The target is a TetR family transcriptional regulator from Microbacteriaceae.

Target sequence: MLTHSLQSYLDSDFSSASGLRSNPRQDRSKQSLNVILRATADLIDESGYASVTTAEVAKRTGLAIGTVYRFFPDRIALMFGVYDHVLKGFLDIAVARLAESSPQSWQDSFATILTASAEARRTIPGYQSVHHRILGETGDSERYRERITGIGTAIAGELSTFGLPSSEEWVQHVTVAYELSLSLQRLAFDMSPSGDERLLGEAVSLPLRYLSEHLDEQG

Starting minibinder: MSAKDEVRVIKQEGRDVLPWLIRNARWELDQDGDATDGSYERFEEGKIEARALGAEFEALIEEILASDLEDDEMIDEADDLYQESANKIHDALS

This is the structural model for those sequences.
Amino acid sequence: MLTHSLQSYLDSDFSSASGLRSNPRQDRSKQSLNVILRATADLIDESGYASVTTAEVAKRTGLAIGTVYRFFPDRIALMFGVYDHVLKGFLDIAVARLAESSPQSWQDSFATILTASAEARRTIPGYQSVHHRILGETGDSERYRERITGIGTAIAGELSTFGLPSSEEWVQHVTVAYELSLSLQRLAFDMSPSGDERLLGEAVSLPLRYLSEHLDEQG
Amino acid sequence: MSAKDEVRVIKQEGRDVLPWLIRNARWELDQDGDATDGSYERFEEGKIEARALGAEFEALIEEILASDLEDDEMIDEADDLYQESANKIHDALS
Repeated sequence: MLTHSLQSYLDSDFSSASGLRSNPRQDRSKQSLNVILRATADLIDESGYASVTTAEVAKRTGLAIGTVYRFFPDRIALMFGVYDHVLKGFLDIAVARLAESSPQSWQDSFATILTASAEARRTIPGYQSVHHRILGETGDSERYRERITGIGTAIAGELSTFGLPSSEEWVQHVTVAYELSLSLQRLAFDMSPSGDERLLGEAVSLPLRYLSEHLDEQG
Repeated sequence: MSAKDEVRVIKQEGRDVLPWLIRNARWELDQDGDATDGSYERFEEGKIEARALGAEFEALIEEILASDLEDDEMIDEADDLYQESANKIHDALS
């Protein structure tokens, strides 16, 4: 099992929407991709996940509809592209917060990451809606699981610097703890636009208690 | 990659975009609260037209591949045809 970090996961090409251009137009293709993803995230935030169409994205960006379909062959591909876009935003925040705070314990490290996830949900356009709807809209549970497992592995790598396990079973526990936090965060933001403070507190404390109990059982 | 290789990539993109446009148009129809049985019948007719437009695009791309156009012009013409075809197919399915 390879040890990962949030930075190494962020640096990886976990997005499946990478362009295939190999000529002088490669930079324009990457620019168009980013423009499409940002516009889609903004439209989701403004109009709701269910109401955004590829035609509206083309109109918002000024790109021809054929150009949008060149990158994203259908709505499912587009919405997963946006999901990966906001996920990268979360990873940027988490890496920054870990560097700023230099946590001295695995508990503080994990709490910093989970708090960064809530910050991302509050601050990145479209984040709450895409996270809330992606499985229900796409039905692509395998791709979603790959992302959650990738993040769980990266978090476990961060925690391993404090002597925590790196076994596959432990990575699964970390992944579950992360998913528990995401579930409580979704509810917190459903109940309040800024996130219900009690639920956000529990979105940190309950995953920490869950992992603590499993560390005691590793004996 | 040669100019003709790039045009062949564009040809494949046009072939791939057709089923994608059809799926998106069906999804939008299924979300339309005002859609009727007639709306679905027009969609079925639109699919026939969309497929004919796709075949026309492929034929026109082959004419470009057989032409004496310079490399940059060849790629630009193929891209223009792709964009025109995607727009026409989208309109036929709307």

All structures here are computer models, and the binding outcomes are predictions drawn from them rather than measurements.

## Candidate 1: E6R and E13D

The starting design is our template, the best design so far. In its first helix, E6 hydrogen-bonds to target N23, while E13 lies against target R70 and forms a salt bridge. With E6R and E13D, predicted binding is worse, and no reliable pose emerges. Aspartate may be too short to pair well with R70, but the charge reversal at position 6 could equally be responsible.

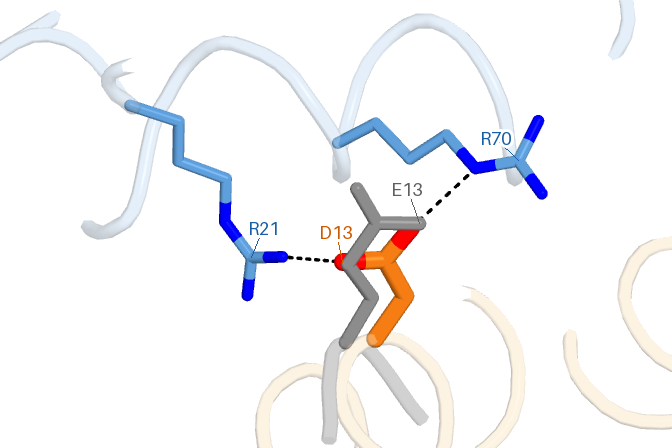
E13D near target R21 and R70, with the old side chain gray, the new one orange and target residues blue. Here and below, any dashes link polar atoms that lie close in one sampled model; the description keeps to bonds found in a majority of the models.

## Candidate 2: E13K and V17A

E13K alters the same partner of target R70, and V17A trims a side chain resting on target Y69. Should both be made, recognition is expected to deteriorate. The binder finds no convincing placement. Lysine probably repels R70 and alanine offers Y69 less surface, though we cannot separate the effects.

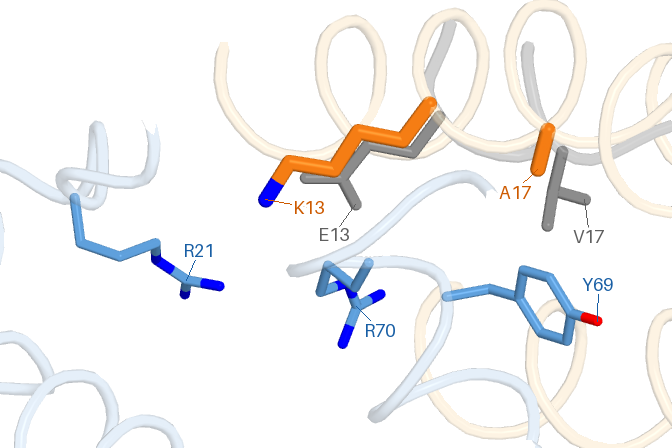
E13K and V17A overlaid on the template's pose, with target R21, Y69 and R70.

## Candidate 3: G33P, Q83L and H90N

Binder G33 sits in a loop with no consistent target contact. In helix 3, Q83 touches target G66 and hydrogen-bonds to T67, while H90 leans on target I65. The G33P, Q83L, H90N variant shows about the same predicted binding, so the template stays.

L83 keeps the G66 contact, N90 still meets I65, and P33 makes no lasting contact. The T67 hydrogen bonds vanish and seem dispensable, although contacts gained and lost along helix 1 complicate that reading.

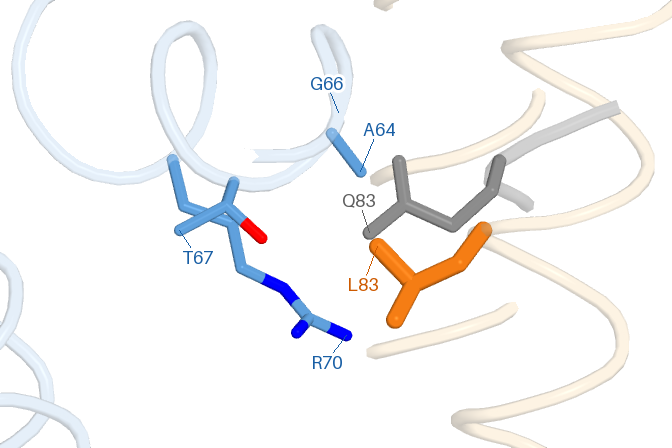
Q83L with target A64, G66, T67 and R70.

## Candidate 4: Y82R

Y82, in binder helix 3, hydrogen-bonds to the backbone of target G66 and packs against G66 and R70. Set against the template, Y82R is predicted to be far inferior, with no dependable pose. The likely cost is losing a ring that fits against the exposed glycine, perhaps compounded by positive charge beside R70.

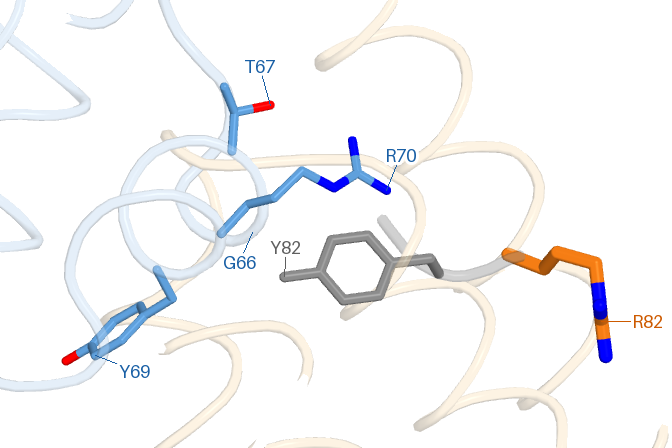
Y82R overlaid on the template's pose, with target G66, T67, Y69 and R70.

## Candidate 5: E13K, E28Y and Q83L

These changes replace the binder's E13, paired with target R70; E28, resting on target T53; and Q83, contacting target G66 and T67. If all three were made, binding would probably be severely compromised. The modeled placement is uncertain. Since Q83L was tolerated in candidate 3, suspicion falls on the charge reversal at 13 or the bulky ring at 28.

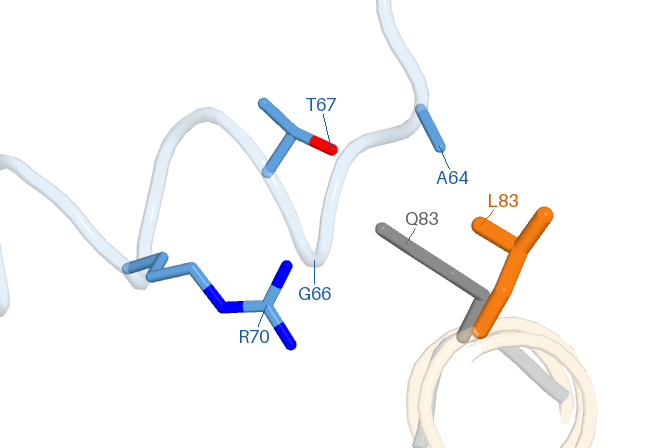
Q83L overlaid on the template's pose, with target A64, G66, T67 and R70.

## Candidate 6: W27T

Binder W27, in helix 1, lies against target R75. For W27T, the prediction is worse binding than the template's, and the pose is unresolved. An indole gives arginine a broad, electron-rich face to rest on, which a small threonine presumably cannot replace.

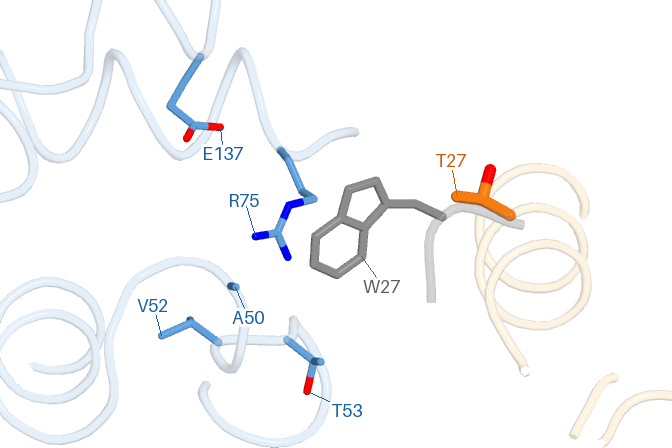
W27T with target A50, V52, T53, R75 and E137.

## Candidate 7: N24I and D79Q

Binder N24, in helix 1, both touches and hydrogen-bonds to target Y69. D79, in helix 3, forms a second salt bridge to target R70. With N24I and D79Q, recognition is expected to deteriorate sharply. No trustworthy complex results. Isoleucine cannot make the hydrogen bond and glutamine lacks the charge, so either could contribute.

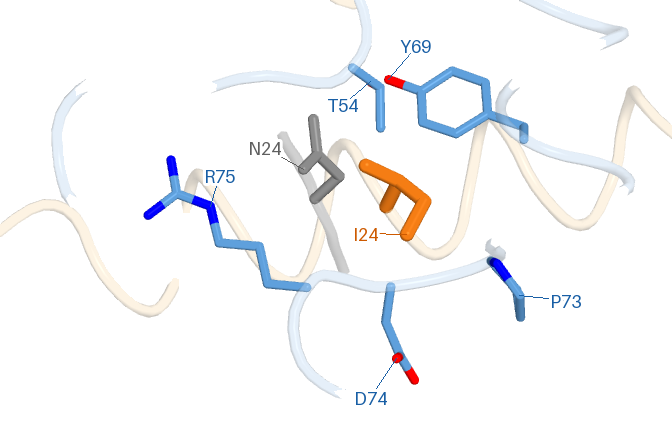
N24I with target T54, Y69, P73, D74 and R75.

## Candidate 8: E13R and R23K

Both helix 1 residues form salt bridges, E13 with target R70 and R23 with target D74. The E13R, R23K variant shows poorer predicted binding and no well-defined pose. Lysine preserves the charge at 23, so I suspect the arginine placed opposite R70, though neither change is tested alone.

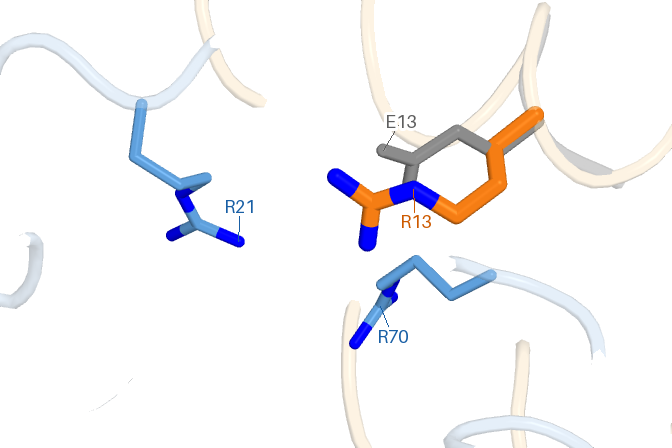
E13R overlaid on the template's pose, with target R21 and R70.

## Candidate 9: Y82E

Y82E puts an acid in place of the binder tyrosine that contacts target G66 and R70. Compared with the template, its computed binding is inferior, and its placement is unreliable. A charge complementary to R70 apparently cannot make up for the ring and its backbone hydrogen bond.

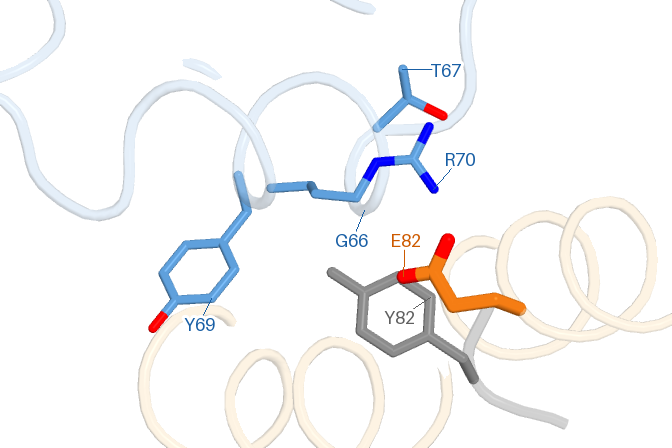
Y82E with target G66, T67, Y69 and R70.

## Candidate 10: N24F

Here the only change is to binder N24, the hydrogen-bonding partner of target Y69. If N24F were made, binding would probably suffer. The model settles on no clear pose. Phenylalanine is bulky and cannot hydrogen-bond, which suggests this spot prefers a smaller, polar side chain.

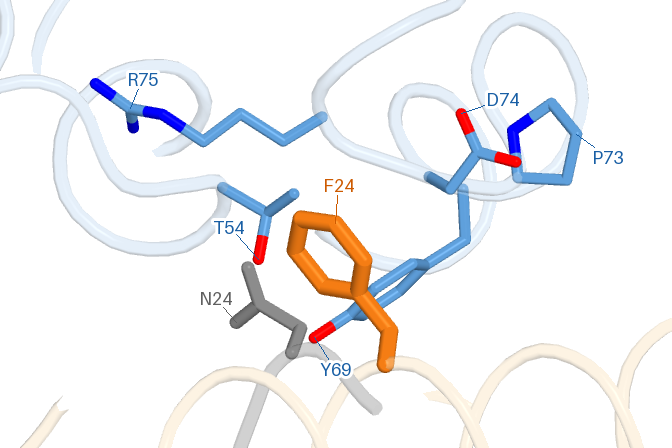
N24F with target T54, Y69, P73, D74 and R75.

## Candidate 11: E28N and N87S

Binder E28 rests on target T53, while N87, in helix 3, only grazes target I65. With E28N and N87S, the predicted result is worse, and the pose is doubtful. Shortening residue 28 may cost the T53 contact, but these modest contacts do not clearly explain the decline.

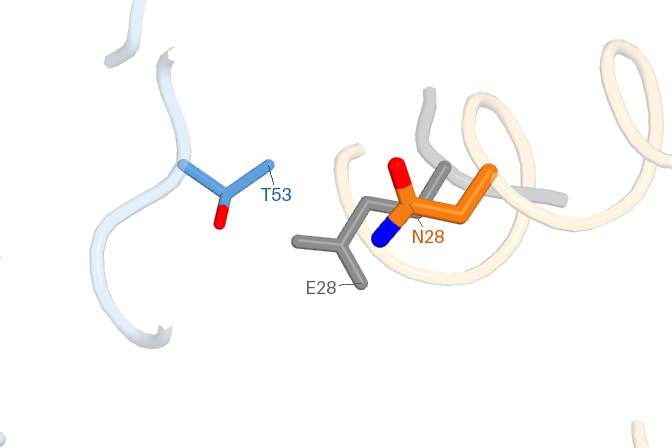
E28N with target T53.

## Candidate 12: L21F and N24Q

Binder L21 and N24 both lie against target Y69, with N24 also hydrogen-bonding to it. Should L21F and N24Q be made, recognition is expected to improve greatly. This becomes the template.

F21 stays on Y69, while Q24 touches target T54 and Y69 and hydrogen-bonds to R75. Extra nonpolar surface and a longer polar reach could each help. The gain comes despite losing binder R23's salt bridge to target D74 and binder Q83's bond to the T67 backbone.

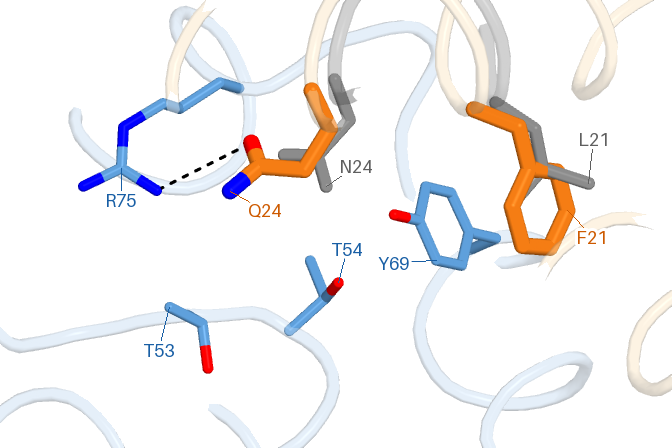
N24Q and L21F with target T53, T54, Y69 and R75.

## Candidate 13: F21I, E77R and Q83L

In the new template, F21 rests on target Y69, E77 in helix 3 has no persistent target contact, and Q83 hydrogen-bonds to target T67. The F21I, E77R, Q83L variant shows better predicted binding, and all three changes carry forward.

I21 still covers Y69, so a ring seems unnecessary there. L83 trades the hydrogen bond for packing on target G66, and R77 has no steady partner. Binder W20 loses contact with target T54, F72 and D74. The contacts do not reveal which change helps.

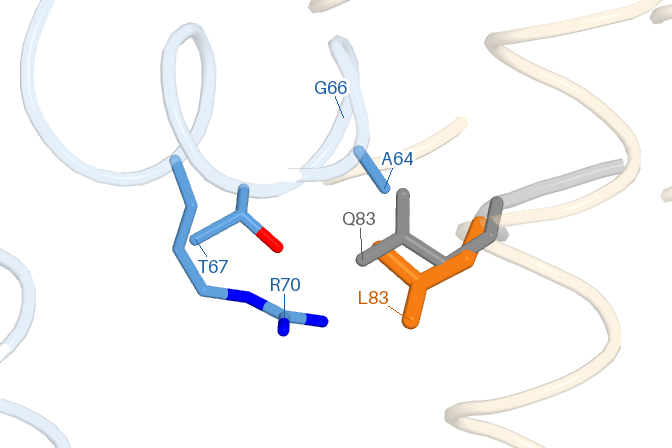
Q83L with target A64, G66, T67 and R70.

## Candidate 14: Q24D

In the current template's model, Q24 leans on target R75. Set against it, Q24D is predicted to bind better and takes over as template.

D24 packs against and hydrogen-bonds to target Y69, and binder R23 gains contact with target D74 and a hydrogen bond to the P73 backbone. A short carboxylate plausibly makes a good acceptor for the tyrosine hydroxyl, and nearby R75 may favor its charge.

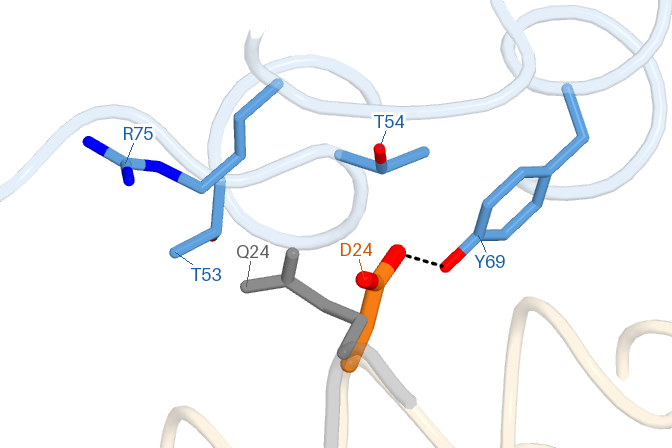
Q24D with target T53, T54, Y69 and R75.

## Candidate 15: D24H, D79E and L83Q

Binder D24 hydrogen-bonds to target Y69, D79 pairs with target R70, and L83 covers target A64 and G66. If D24H, D79E and L83Q were made, binding would probably be much weaker, so the template stands.

H24 touches target T53, T54 and Y69 but hydrogen-bonds to T54 instead. E79 keeps the salt bridge, and Q83 regains a bond to T67 while leaving A64. Losing the acid at 24 may matter, though the changes are confounded. New hydrogen bonds alone do not ensure a better prediction.

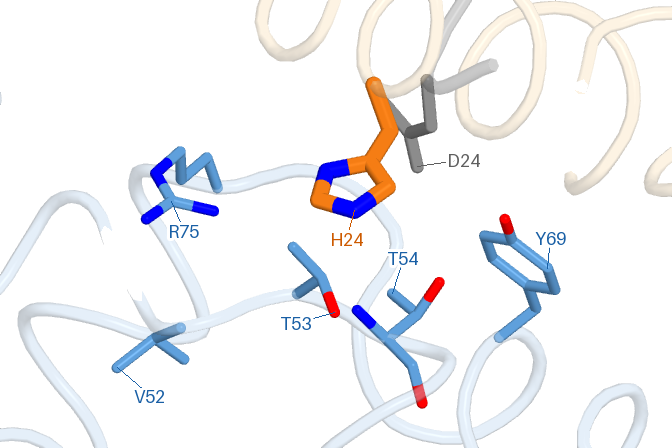
D24H with target V52, T53, T54, Y69 and R75.

## Candidate 16: Y82Q

Binder Y82 still packs on target G66 and R70 and bonds to the G66 backbone. With Y82Q, predicted binding is far worse than the template's.

Q82 only brushes R70, and the binder shifts, with its E13 leaving R70 for target R21. Basic, acidic and neutral polar replacements all fare poorly, suggesting that the tyrosine's shape and hydroxyl hold the pose.

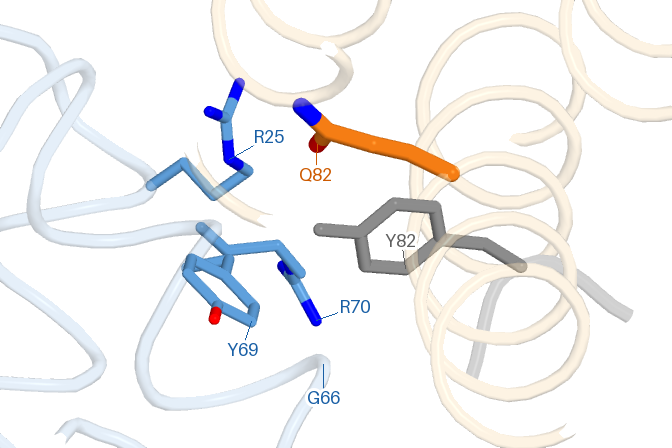
Y82Q with target R25, G66, Y69 and R70.

## What the predictions favor

The best design is candidate 14, carrying L21I, N24D, E77R and Q83L. Its interface is confidently modeled, and it is predicted to bind far better than the start.

Final sequence: MSAKDEVRVIKQEGRDVLPWIIRDARWELDQDGDATDGSYERFEEGKIEARALGAEFEALIEEILASDLEDDEMIDRADDLYLESANKIHDALS

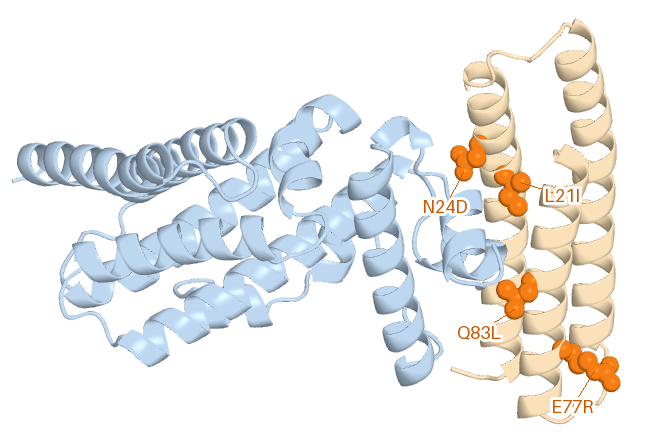
The final complex, with the target pale blue, the binder pale orange and side chains that differ from the start as orange spheres.

The predictions favor a binder that surrounds target Y69 and R70. Y69 takes nonpolar packing from binder V17, W20 and I21, plus a polar residue at 24, where aspartate beats glutamine. R70 pairs with the acids E13 and D79, although neither is changed alone.

Single changes give the firmest support to Y82, against target G66 and R70, and W27, against target R75. Around the edges, binder L83 covers A64 and G66, H90 meets I65, E28 meets T53, R23 reaches P73 and D74, and D16 pairs with target R21.

The models argue against replacing the aromatics at 27 and 82, putting positive charge opposite R70, or placing a ring at 24. Hydrogen bonds to target T67 appear optional.